# Study questions: a designed minibinder against cellulose synthase

The target is cellulose synthase from Acetobacteraceae; the sequence shown may be only one domain of it.

Target sequence: MSLFLREFASGFDEQVGQDARNRFLRTVGANMAARLALPRCDTVEELELEINALLSLIGWGQAGLTLDRDRQCLQVRHRGLPRIGALGAPAGYWLAACLAGMYETWIGRQPGAQNDCVMTWRPDQDCPDGTIVLDYGAVQK

Starting binder sequence: SLDWLDRLAVAEAVREAREYARALRDGDGDGDENRRRYDDAVQYLADSRRNNPEDADYFAEVER

Modelled complex:
């Protein structure tokens, strides 16, 4: 546990608020993904394998991917995102927006990916096994 | 026409149809569930082909 990280995250939120923090972290995640290029993947199995190889390089846990044909979204179940106390939403996952930025960038750079798809997550979700659930799909207008 | 998520879904449905066809042939697992999943994947592929006639080459490649 790091006192510095807890005070940094808390102070950051006090200075800019959670919405601006999330926008900033999404950009950080996009930049991280740009430095760790994901190869072209043609199946969910390949995508999961390659994403997990990249996550292993930075020690940020692992992903399980499920394609939901009915909802037309790719669900990401991520375990092992570094926690910062009870800060952020979901609680302890202050870094969740960074993860969303990473996945959105990796997936959005796949050949043929649509510009109108985004990663989202529910800030109020329950994380009983340390698993955060994110969804990749079209933005509803 | 098929976007990226649609192409991923088509590829996944082909894989699922092959897996459940094999399981049914070999008698592995729950036969009723395997039949249901097989039928669902095949129906998805049929609907997707019908709705996306311009992507016939992609369907042929994935099913190769």
């Amino acid at each position: 546990m790091s006192l510095f990280l807890r005070e940094f995250a808390s102070g950051f939120d006090e200075q800019v608020g959670q919405d601006a923090r999330n926008r900033f972290l999404r950009t950080v995640g996009a930049n991280m993904a740009a430095r760790l290029a994901l190869p072209r993947c043609d199946t969910v199995e390949e995508l999961e394998l390659e994403i997990n190889a990249l996550l292993s390089l930075i020690g940020w846990g692992q992903a399980g991917l499920t394609l939901d044909r009915d909802r037309q979204c790719l669900q990401v179940r991520h375990r092992g995102l570094p926690r910062i106390g009870a800060l952020g939403a979901p609680a302890g996952y202050w870094l969740a927006a960074c993860l969303a930025g990473m996945y959105e960038t990796w997936i959005g750079r796949q050949p043929g990916a649509q510009n109108d798809c985004v990663m989202t997550w529910r800030p109020d979700q329950d994380c009983p096994d340390g698993t955060i659930v994110l969804d990749y799909g079209a933005v509803q207008k | 026409s098929l976007d990226w998520l649609d192409r991923l879904a088509v590829a996944e449905a082909v894989r699922e149809a092959r897996e459940y066809a094999r399981a049914l042939r070999d008698g592995d697992g729950d036969g009723d569930e395997n039949r249901r999943r097989y039928d669902d994947a095949v129906q998805y592929l049929a609907d997707s082909r019908r709705n996306n006639p311009e992507d016939a080459d992609y369907f042929a490649e994935v099913e190769r």

Every structure and every effect described here is worked out by computer from modelled interfaces; none has been measured in the laboratory.

## p.Leu8Ile and p.Glu12Trp

Q: The starting design is the first parent. On its helix 1, Leu8 packs against target Thr43, and Glu12 lightly touches target Val44 and Leu67. Is the double replacement p.Leu8Ile and p.Glu12Trp predicted to be harmful or helpful to the complex with the target?

A: Harmful, by a large margin, so the parent stays. The model no longer places this mutant confidently on the target, which leaves no new contacts to read. Trp is much bulkier than Glu and may not fit, but the pair doesn't show which replacement does the damage.

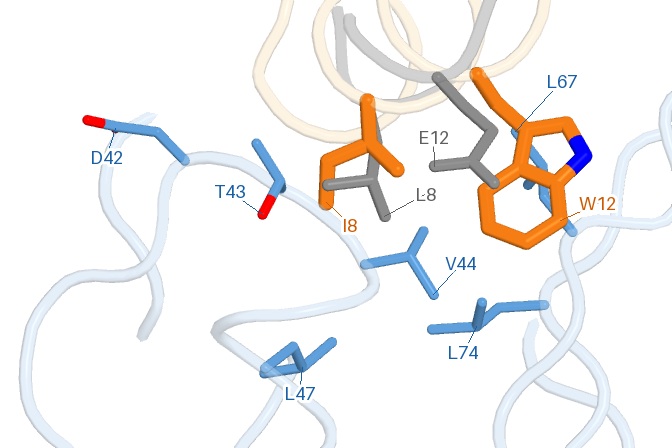
Close-up of p.Leu8Ile and p.Glu12Trp, with old side chains gray, new ones orange, and target residues including Thr43, Val44 and Leu67 blue. Dashes in these pictures mark polar contacts in a single prediction; the text goes by what most predictions agree on, which may be fewer bonds.

## p.Glu12Tyr and p.Glu16Lys

Q: Glu12 still only brushes target Val44 and Leu67, while Glu16, further along helix 1, forms a salt bridge with target Arg69. Had the designers chosen p.Glu12Tyr with p.Glu16Lys, would the binder be predicted to hold the target more firmly?

A: No, far less firmly, and the parent is kept. No reliable placement comes out of the modelling. A likely factor is charge: Lys16 is positive, as is Arg69, so attraction would turn into repulsion. The share owed to Tyr12 is unknown.

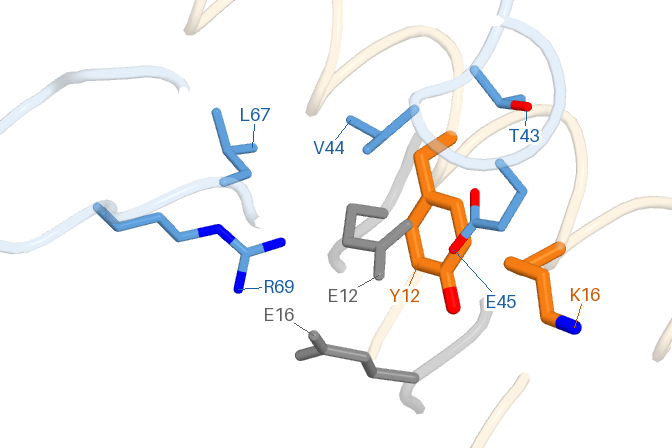
Close-up of p.Glu12Tyr and p.Glu16Lys, with target residues including Val44, Leu67 and Arg69.

## p.Leu8Thr

Q: Here Leu8, which packs on target Thr43, is replaced alone. Is the p.Leu8Thr variant predicted to strengthen or weaken binding to the target?

A: Predicted to weaken it, and strongly; the parent is unchanged. The mutant has no trustworthy docked position. Thr is smaller and more polar than Leu, so it probably offers too little nonpolar surface here.

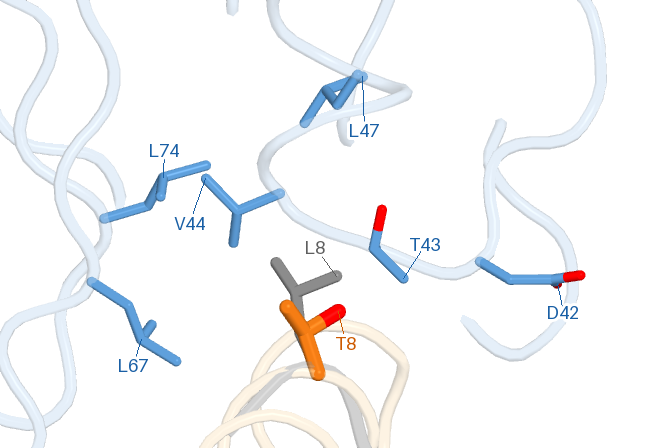
Close-up of p.Leu8Thr, with target residues including Thr43, Val44 and Leu47.

## p.Leu5Met and p.Ala9Gly

Q: Leu5 makes only slight contact with target Leu67, Gln72, Leu74, Cys117, Tyr136 and Gly137. Ala9, one helical turn on, packs against target Arg69. Is p.Leu5Met with p.Ala9Gly predicted to be harmful or helpful to the complex?

A: Helpful, and this mutant becomes the parent, carrying Met5 and Gly9. Met5 packs on Leu67, Gln72 and Tyr136, while Gly9 keeps only a light touch on Leu67 and Arg69. Elsewhere, the side chains of Trp4 and Arg7 gain hydrogen bonds to the backbone of target Cys41 and Pro111, and Leu8 reaches Asp42. The smaller Gly may let the helix settle closer, though the two replacements aren't separated.

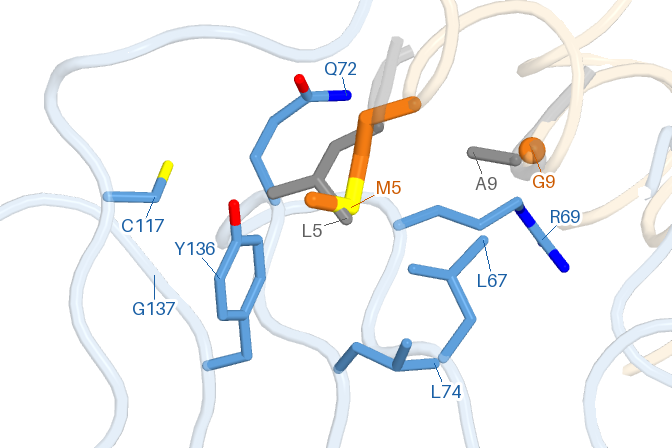
Close-up of p.Leu5Met and p.Ala9Gly, with target residues including Leu67, Arg69, Gln72 and Tyr136.

## p.Glu16Asp and p.Tyr44Ala

Q: Glu16 pairs with target Arg69, and Tyr44, on the binder's helix 2, packs against the same Arg69. Had the designers chosen p.Glu16Asp and p.Tyr44Ala, would the modelled binder hold on more firmly?

A: No, less firmly, so the parent carries on. Asp16 keeps the salt bridge, but Ala44 has no steady contact with the target. The hydrogen bonds from Trp4 to Cys41 and Gly112 and from Arg7 to Pro111 also vanish, despite new packing by Met5, Leu8 and Arg15. Loss of the Tyr ring over Arg69 is a plausible cause, though not an isolated one.

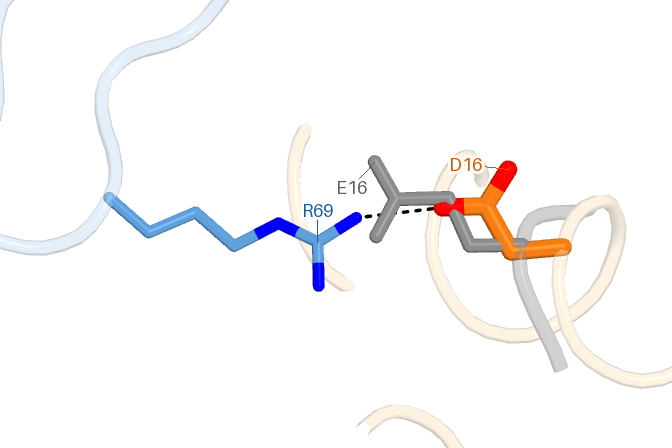
Close-up of p.Glu16Asp, with target Arg69.

## p.Leu8Phe and p.Glu12Asp

Q: In the current parent Leu8 packs on target Asp42, Thr43 and Val44, and Glu12 grazes Val44. Is the variant with p.Leu8Phe and p.Glu12Asp predicted to strengthen or weaken binding?

A: Predicted to weaken it greatly; the parent stands. The model finds no convincing pose. Phe is larger and more rigid than Leu and may not fit the space Leu8 fills, but the shorter Asp12 could contribute too.

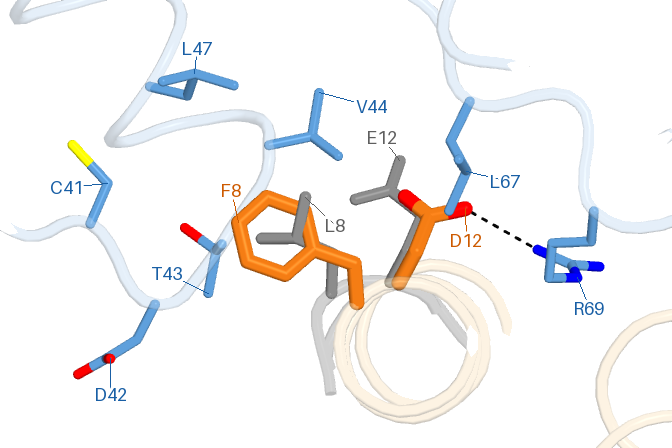
Close-up of p.Leu8Phe and p.Glu12Asp, with target residues including Asp42, Thr43, Val44 and Arg69.

## p.Ala13Glu and p.Glu16Gln

Q: Ala13 packs on target Arg69, and Glu16 forms its salt bridge with that residue. Is moving the negative charge, by p.Ala13Glu with p.Glu16Gln, predicted to be harmful or helpful?

A: Harmful, and badly so; neither replacement is kept. Glu13 does form a salt bridge with Arg69, but Gln16 has no steady target contact. Hydrogen bonds from Trp4 to Cys41, Asp6 to Gln72 and Arg7 to Pro111 disappear. It seems that a charge at 13 doesn't make up for the one lost at 16, perhaps because the larger side chain disturbs the fit.

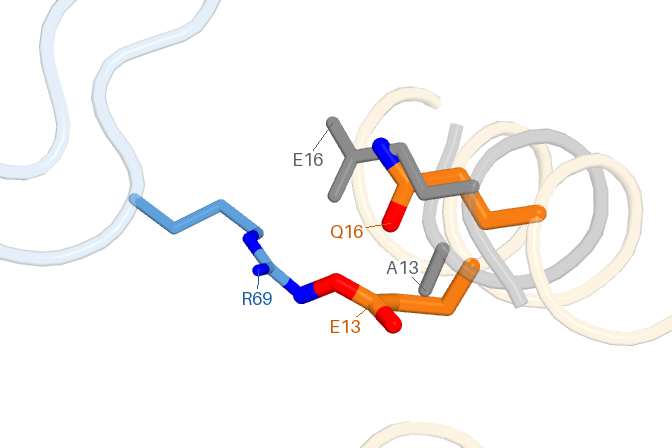
Close-up of p.Ala13Glu and p.Glu16Gln, with target Arg69.

## p.Asp6Glu

Q: Asp6, on helix 1, hydrogen-bonds to target Gln72. Had the designers chosen p.Asp6Glu, would the binder be predicted to grip the target more firmly?

A: No, about as firmly as before, and the parent keeps Asp6. Glu6 only skims Gln72, while Met5 gains packing on Cys73. The two acids share a charge and differ by little in length, which may be why so little changes.

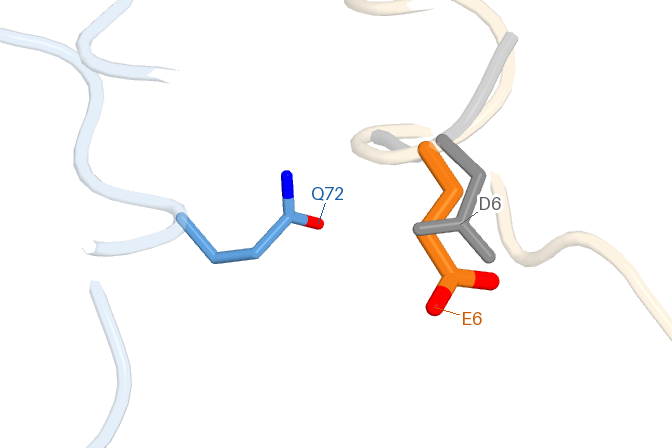
Close-up of p.Asp6Glu, with target Gln72.

## p.Asp3Asn

Q: Asp3 sits in the loop before helix 1, where it packs on and hydrogen-bonds to target Gln114. Is the p.Asp3Asn variant predicted to strengthen or weaken binding to the target?

A: Neither; predicted binding stays about the same, and Asp3 remains in the parent. Asn3 keeps both contacts with Gln114, as a polar side chain of nearly the same size might. The contacts don't explain why losing hydrogen bonds from Trp4 and Arg7 costs nothing here.

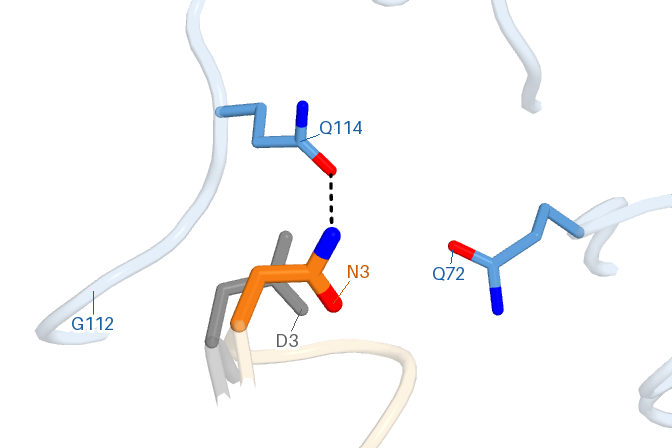
Close-up of p.Asp3Asn, with target residues Gln72, Gly112 and Gln114.

## p.Trp4Asn and p.Met5Phe

Q: Trp4 packs on target Leu47, Ile107, Gln110, Gly112 and Ala113, and hydrogen-bonds to the backbone of Cys41 and Gly112. Met5 packs on Leu67, Gln72 and Tyr136. Is p.Trp4Asn with p.Met5Phe predicted to be harmful or helpful?

A: Harmful, with a large drop, so the parent remains. The predicted complex has no dependable arrangement. Asn is small and polar, and probably can't replace the broad packing of an aromatic ring; what Phe5 adds to the loss can't be told.

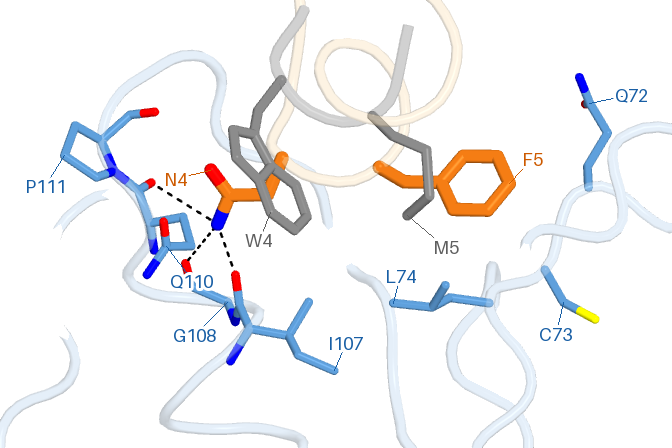
Close-up of p.Trp4Asn and p.Met5Phe, with target residues including Gln72, Ile107, Gln110 and Pro111.

## p.Leu8Pro

Q: Leu8 again, packed on target Asp42, Thr43 and Val44. Had the designers chosen p.Leu8Pro, would the computed complex be held more firmly?

A: No, far less firmly, and Leu8 stays. The mutant can't be placed with confidence. Pro tends to disrupt a helix when it falls inside one, and position 8 lies within helix 1.

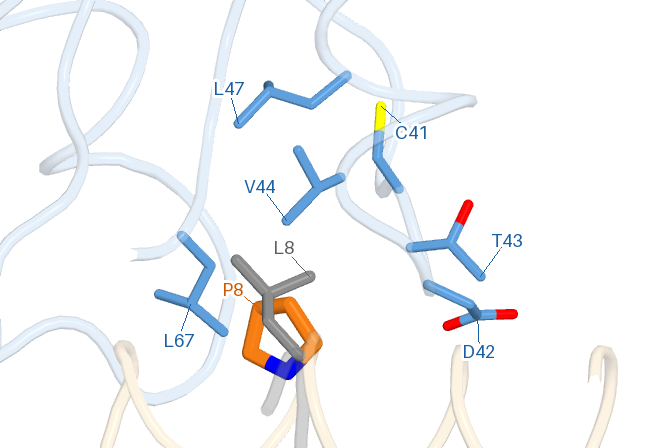
Close-up of p.Leu8Pro, with target residues including Asp42, Thr43, Val44 and Leu47.

## p.Arg7Tyr and p.Asp40Glu

Q: The side chain of Arg7 hydrogen-bonds to the backbone of target Pro111, though it also lies near the like-charged target Arg40. The binder's own Asp40, on helix 2, lightly touches target Arg69. Is the variant with p.Arg7Tyr and p.Asp40Glu predicted to strengthen or weaken binding?

A: Predicted to weaken it severely; the parent is retained. No confident position emerges. Tyr lacks the long, flexible reach of Arg and may not replace the Pro111 contact, but the pair leaves the cause open.

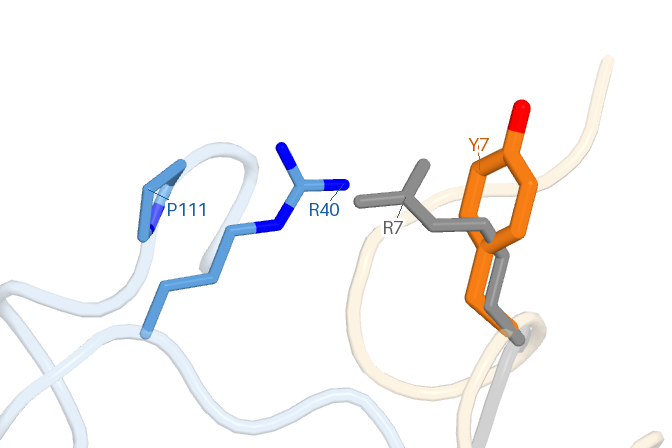
Close-up of p.Arg7Tyr laid onto the earlier design's pose, with target Arg40 and Pro111.

## p.Ala13Leu

Q: Ala13, packed on target Arg69, is now replaced by itself. Is p.Ala13Leu predicted to be harmful or helpful to the complex?

A: Harmful, so Ala13 stays in the parent. Leu13 barely meets Arg69, and although Trp4 gains packing on Tyr136, the hydrogen bonds from Trp4 to Cys41, Asp6 to Gln72 and Arg7 to Pro111 are lost. The bulkier side chain may push the helix out of its best position.

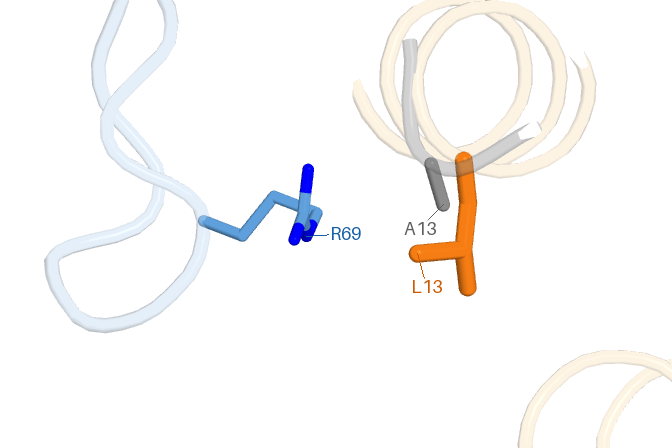
Close-up of p.Ala13Leu, with target Arg69.

## p.Met5Lys and p.Arg7Tyr

Q: Met5 packs on target Leu67, Gln72 and Tyr136; Arg7 bonds to the backbone of Pro111. Had the designers chosen p.Met5Lys and p.Arg7Tyr, would the binder be expected to hold more firmly?

A: No, much less firmly, and the parent is untouched. Once more the model gives no believable pose. A charged Lys is poorly suited to packing against Leu67 and Tyr136, though Tyr7 may matter as well.

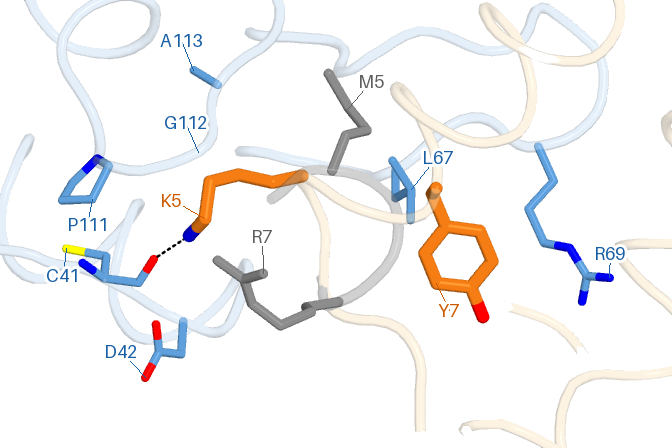
Close-up of p.Met5Lys and p.Arg7Tyr, with target residues including Leu67, Arg69, Pro111 and Gly112.

## p.Trp4Tyr

Q: Trp4 packs on target Leu47, Ile107, Gln110, Gly112 and Ala113, with hydrogen bonds to the backbone of Cys41 and Gly112. Is the p.Trp4Tyr variant predicted to strengthen or weaken binding to the target?

A: Predicted to strengthen it, and Tyr4 joins Met5 and Gly9 in the parent. Tyr4 keeps both hydrogen bonds and all the packing except that on Leu47. Met5 adds Cys73 and Leu74, while Leu8 loses Asp42. Tyr is a smaller aromatic that can still hydrogen-bond, so it may simply fit better.

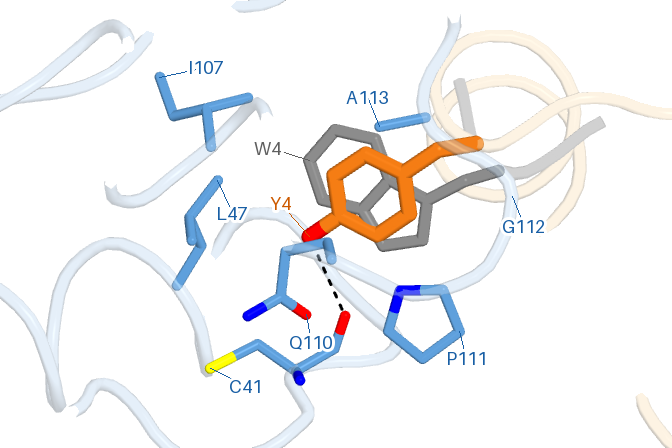
Close-up of p.Trp4Tyr, with target residues including Cys41, Leu47, Ile107 and Gln110.

## p.Arg15Phe

Q: Arg15, on helix 1, lightly touches target Glu45. Is p.Arg15Phe predicted to be harmful or helpful to the complex?

A: Neither; roughly neutral, and the parent keeps Arg15. Phe15 has no steady target contact, while Glu12 gains a salt bridge with Arg69. Since Arg15 touches Glu45 so lightly in this parent, there is probably little to lose.

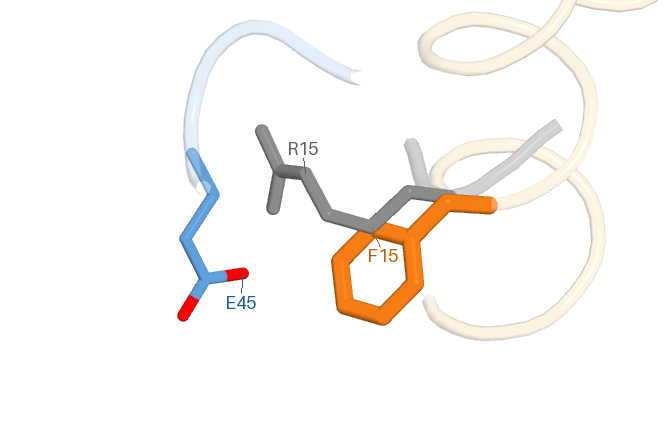
Close-up of p.Arg15Phe, with target Glu45.

## p.Met5Leu and p.Asp6Glu

Q: Met5 packs on target Cys73, Leu74 and Tyr136, and Asp6 just reaches Gln72. Had the designers chosen p.Met5Leu, which restores the starting residue, along with p.Asp6Glu, would the binder be predicted to hold more firmly?

A: Yes, more firmly, and both replacements enter the parent. Leu5 packs on Gln72 and Tyr136, and the backbone of Glu6 hydrogen-bonds to Gln72. Tyr4 gains a hydrogen bond to Gln110, and Glu12 a salt bridge with Arg69. That added charge pairing may help, but the credit can't be divided between the two replacements.

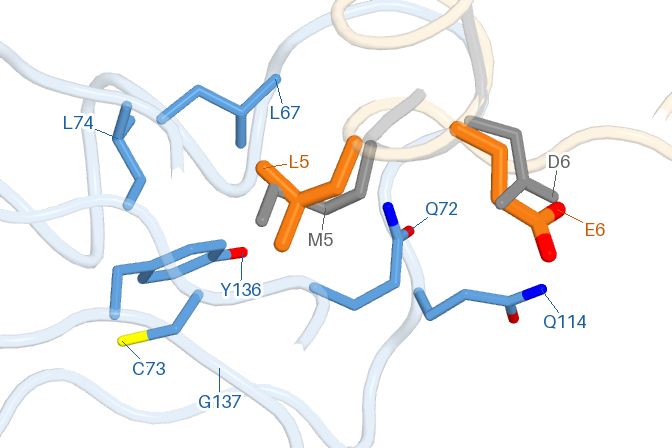
Close-up of p.Met5Leu and p.Asp6Glu, with target residues including Gln72, Cys73, Leu74 and Tyr136.

## p.Glu16Trp and p.Tyr44Gln

Q: Glu16 forms a salt bridge with target Arg69; Tyr44 packs on Arg69 and hydrogen-bonds to Gln72. Is the variant with p.Glu16Trp and p.Tyr44Gln predicted to strengthen or weaken binding?

A: Predicted to weaken it, by a wide margin; the parent holds. The model can't settle on a pose. Trp16 has no negative charge to offer Arg69, which may be part of the reason, alongside the loss of Tyr44's ring.

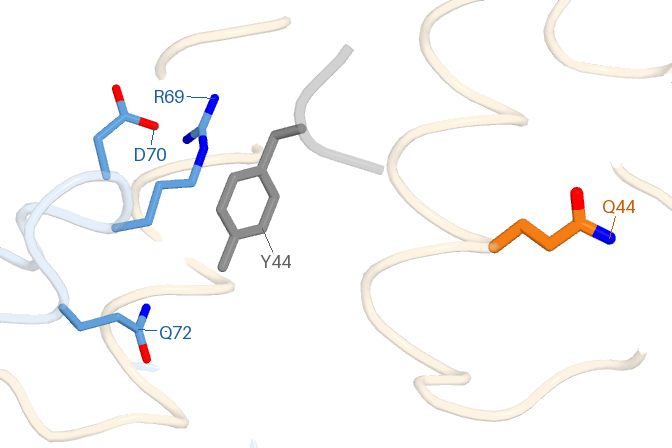
Close-up of p.Tyr44Gln laid onto the earlier design's pose, with target residues Arg69, Asp70 and Gln72.

## p.Leu8Ala

Q: Leu8 packs on target Thr43 and Val44 in the current parent. Is p.Leu8Ala predicted to be harmful or helpful?

A: Harmful, so Leu8 is kept. Ala8 makes only faint contact with Asp42, Val44 and Leu67, and Tyr4 loses its hydrogen bond to Gln110. The small Ala probably leaves too little surface to pack.

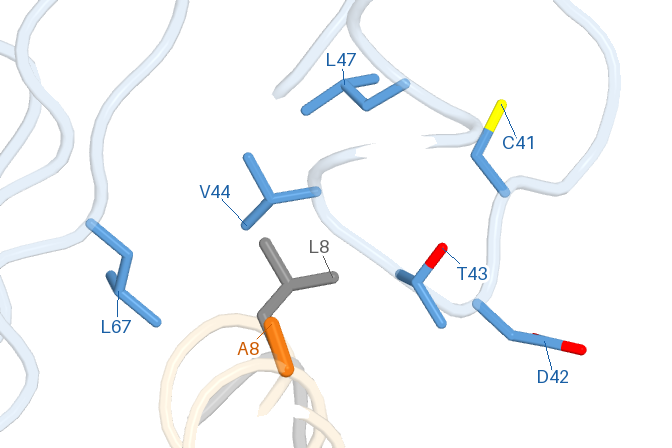
Close-up of p.Leu8Ala, with target residues including Asp42, Thr43, Val44 and Leu67.

## The best design overall

The last parent is the best of the series, predicted to be far better than the starting design. It differs from the start by p.Trp4Tyr, p.Asp6Glu and p.Ala9Gly; position 5 is Leu again.

Final binder sequence: SLDYLERLGVAEAVREAREYARALRDGDGDGDENRRRYDDAVQYLADSRRNNPEDADYFAEVER

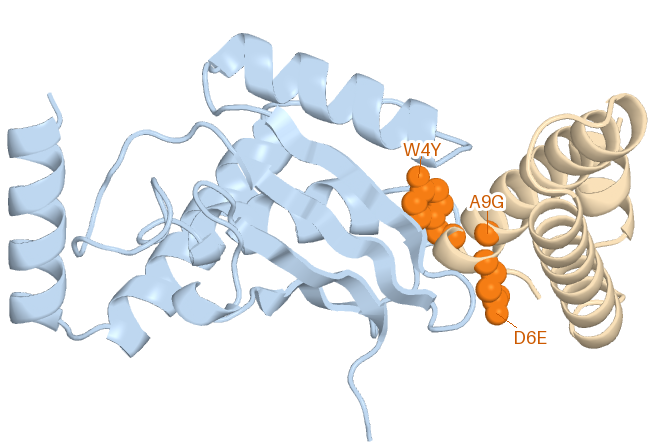
The whole final complex, with the target pale blue, the binder pale orange, and the side chains that differ from the start as orange spheres.

## What this target wants from a binder

The predictions favor a helix 1 with a nonpolar and aromatic start and an acidic stretch further along. At position 4 they favor an aromatic that can also hydrogen-bond: Tyr packs on target Ile107, Gln110 and Ala113 and does better than Trp. Position 5 suits a flexible nonpolar side chain, Leu or Met, near Gln72 and Tyr136; Phe and Lys appear only in failing pairs.

Position 8 is the most demanding. Leu packs on Thr43 and Val44, and all five replacements do worse, with Thr, Pro and Ala doing so on their own. Position 13 seems to want a small residue, since Leu alone weakens the prediction.

Target Arg69 calls for negative charge. Glu16 and Glu12 both pair with it in the final model, and Tyr44 packs on it. Replacements at these three positions always lose, but always in pairs, so their separate worth is uncertain. The same doubt covers Arg7, which bonds to the backbone of Pro111.

Positions 3, 6 and 15 look more forgiving when changed alone. What the predictions advise against is a polar, small or helix-breaking residue at position 8, extra bulk at position 13, and, less certainly, loss of the negative charge at position 16.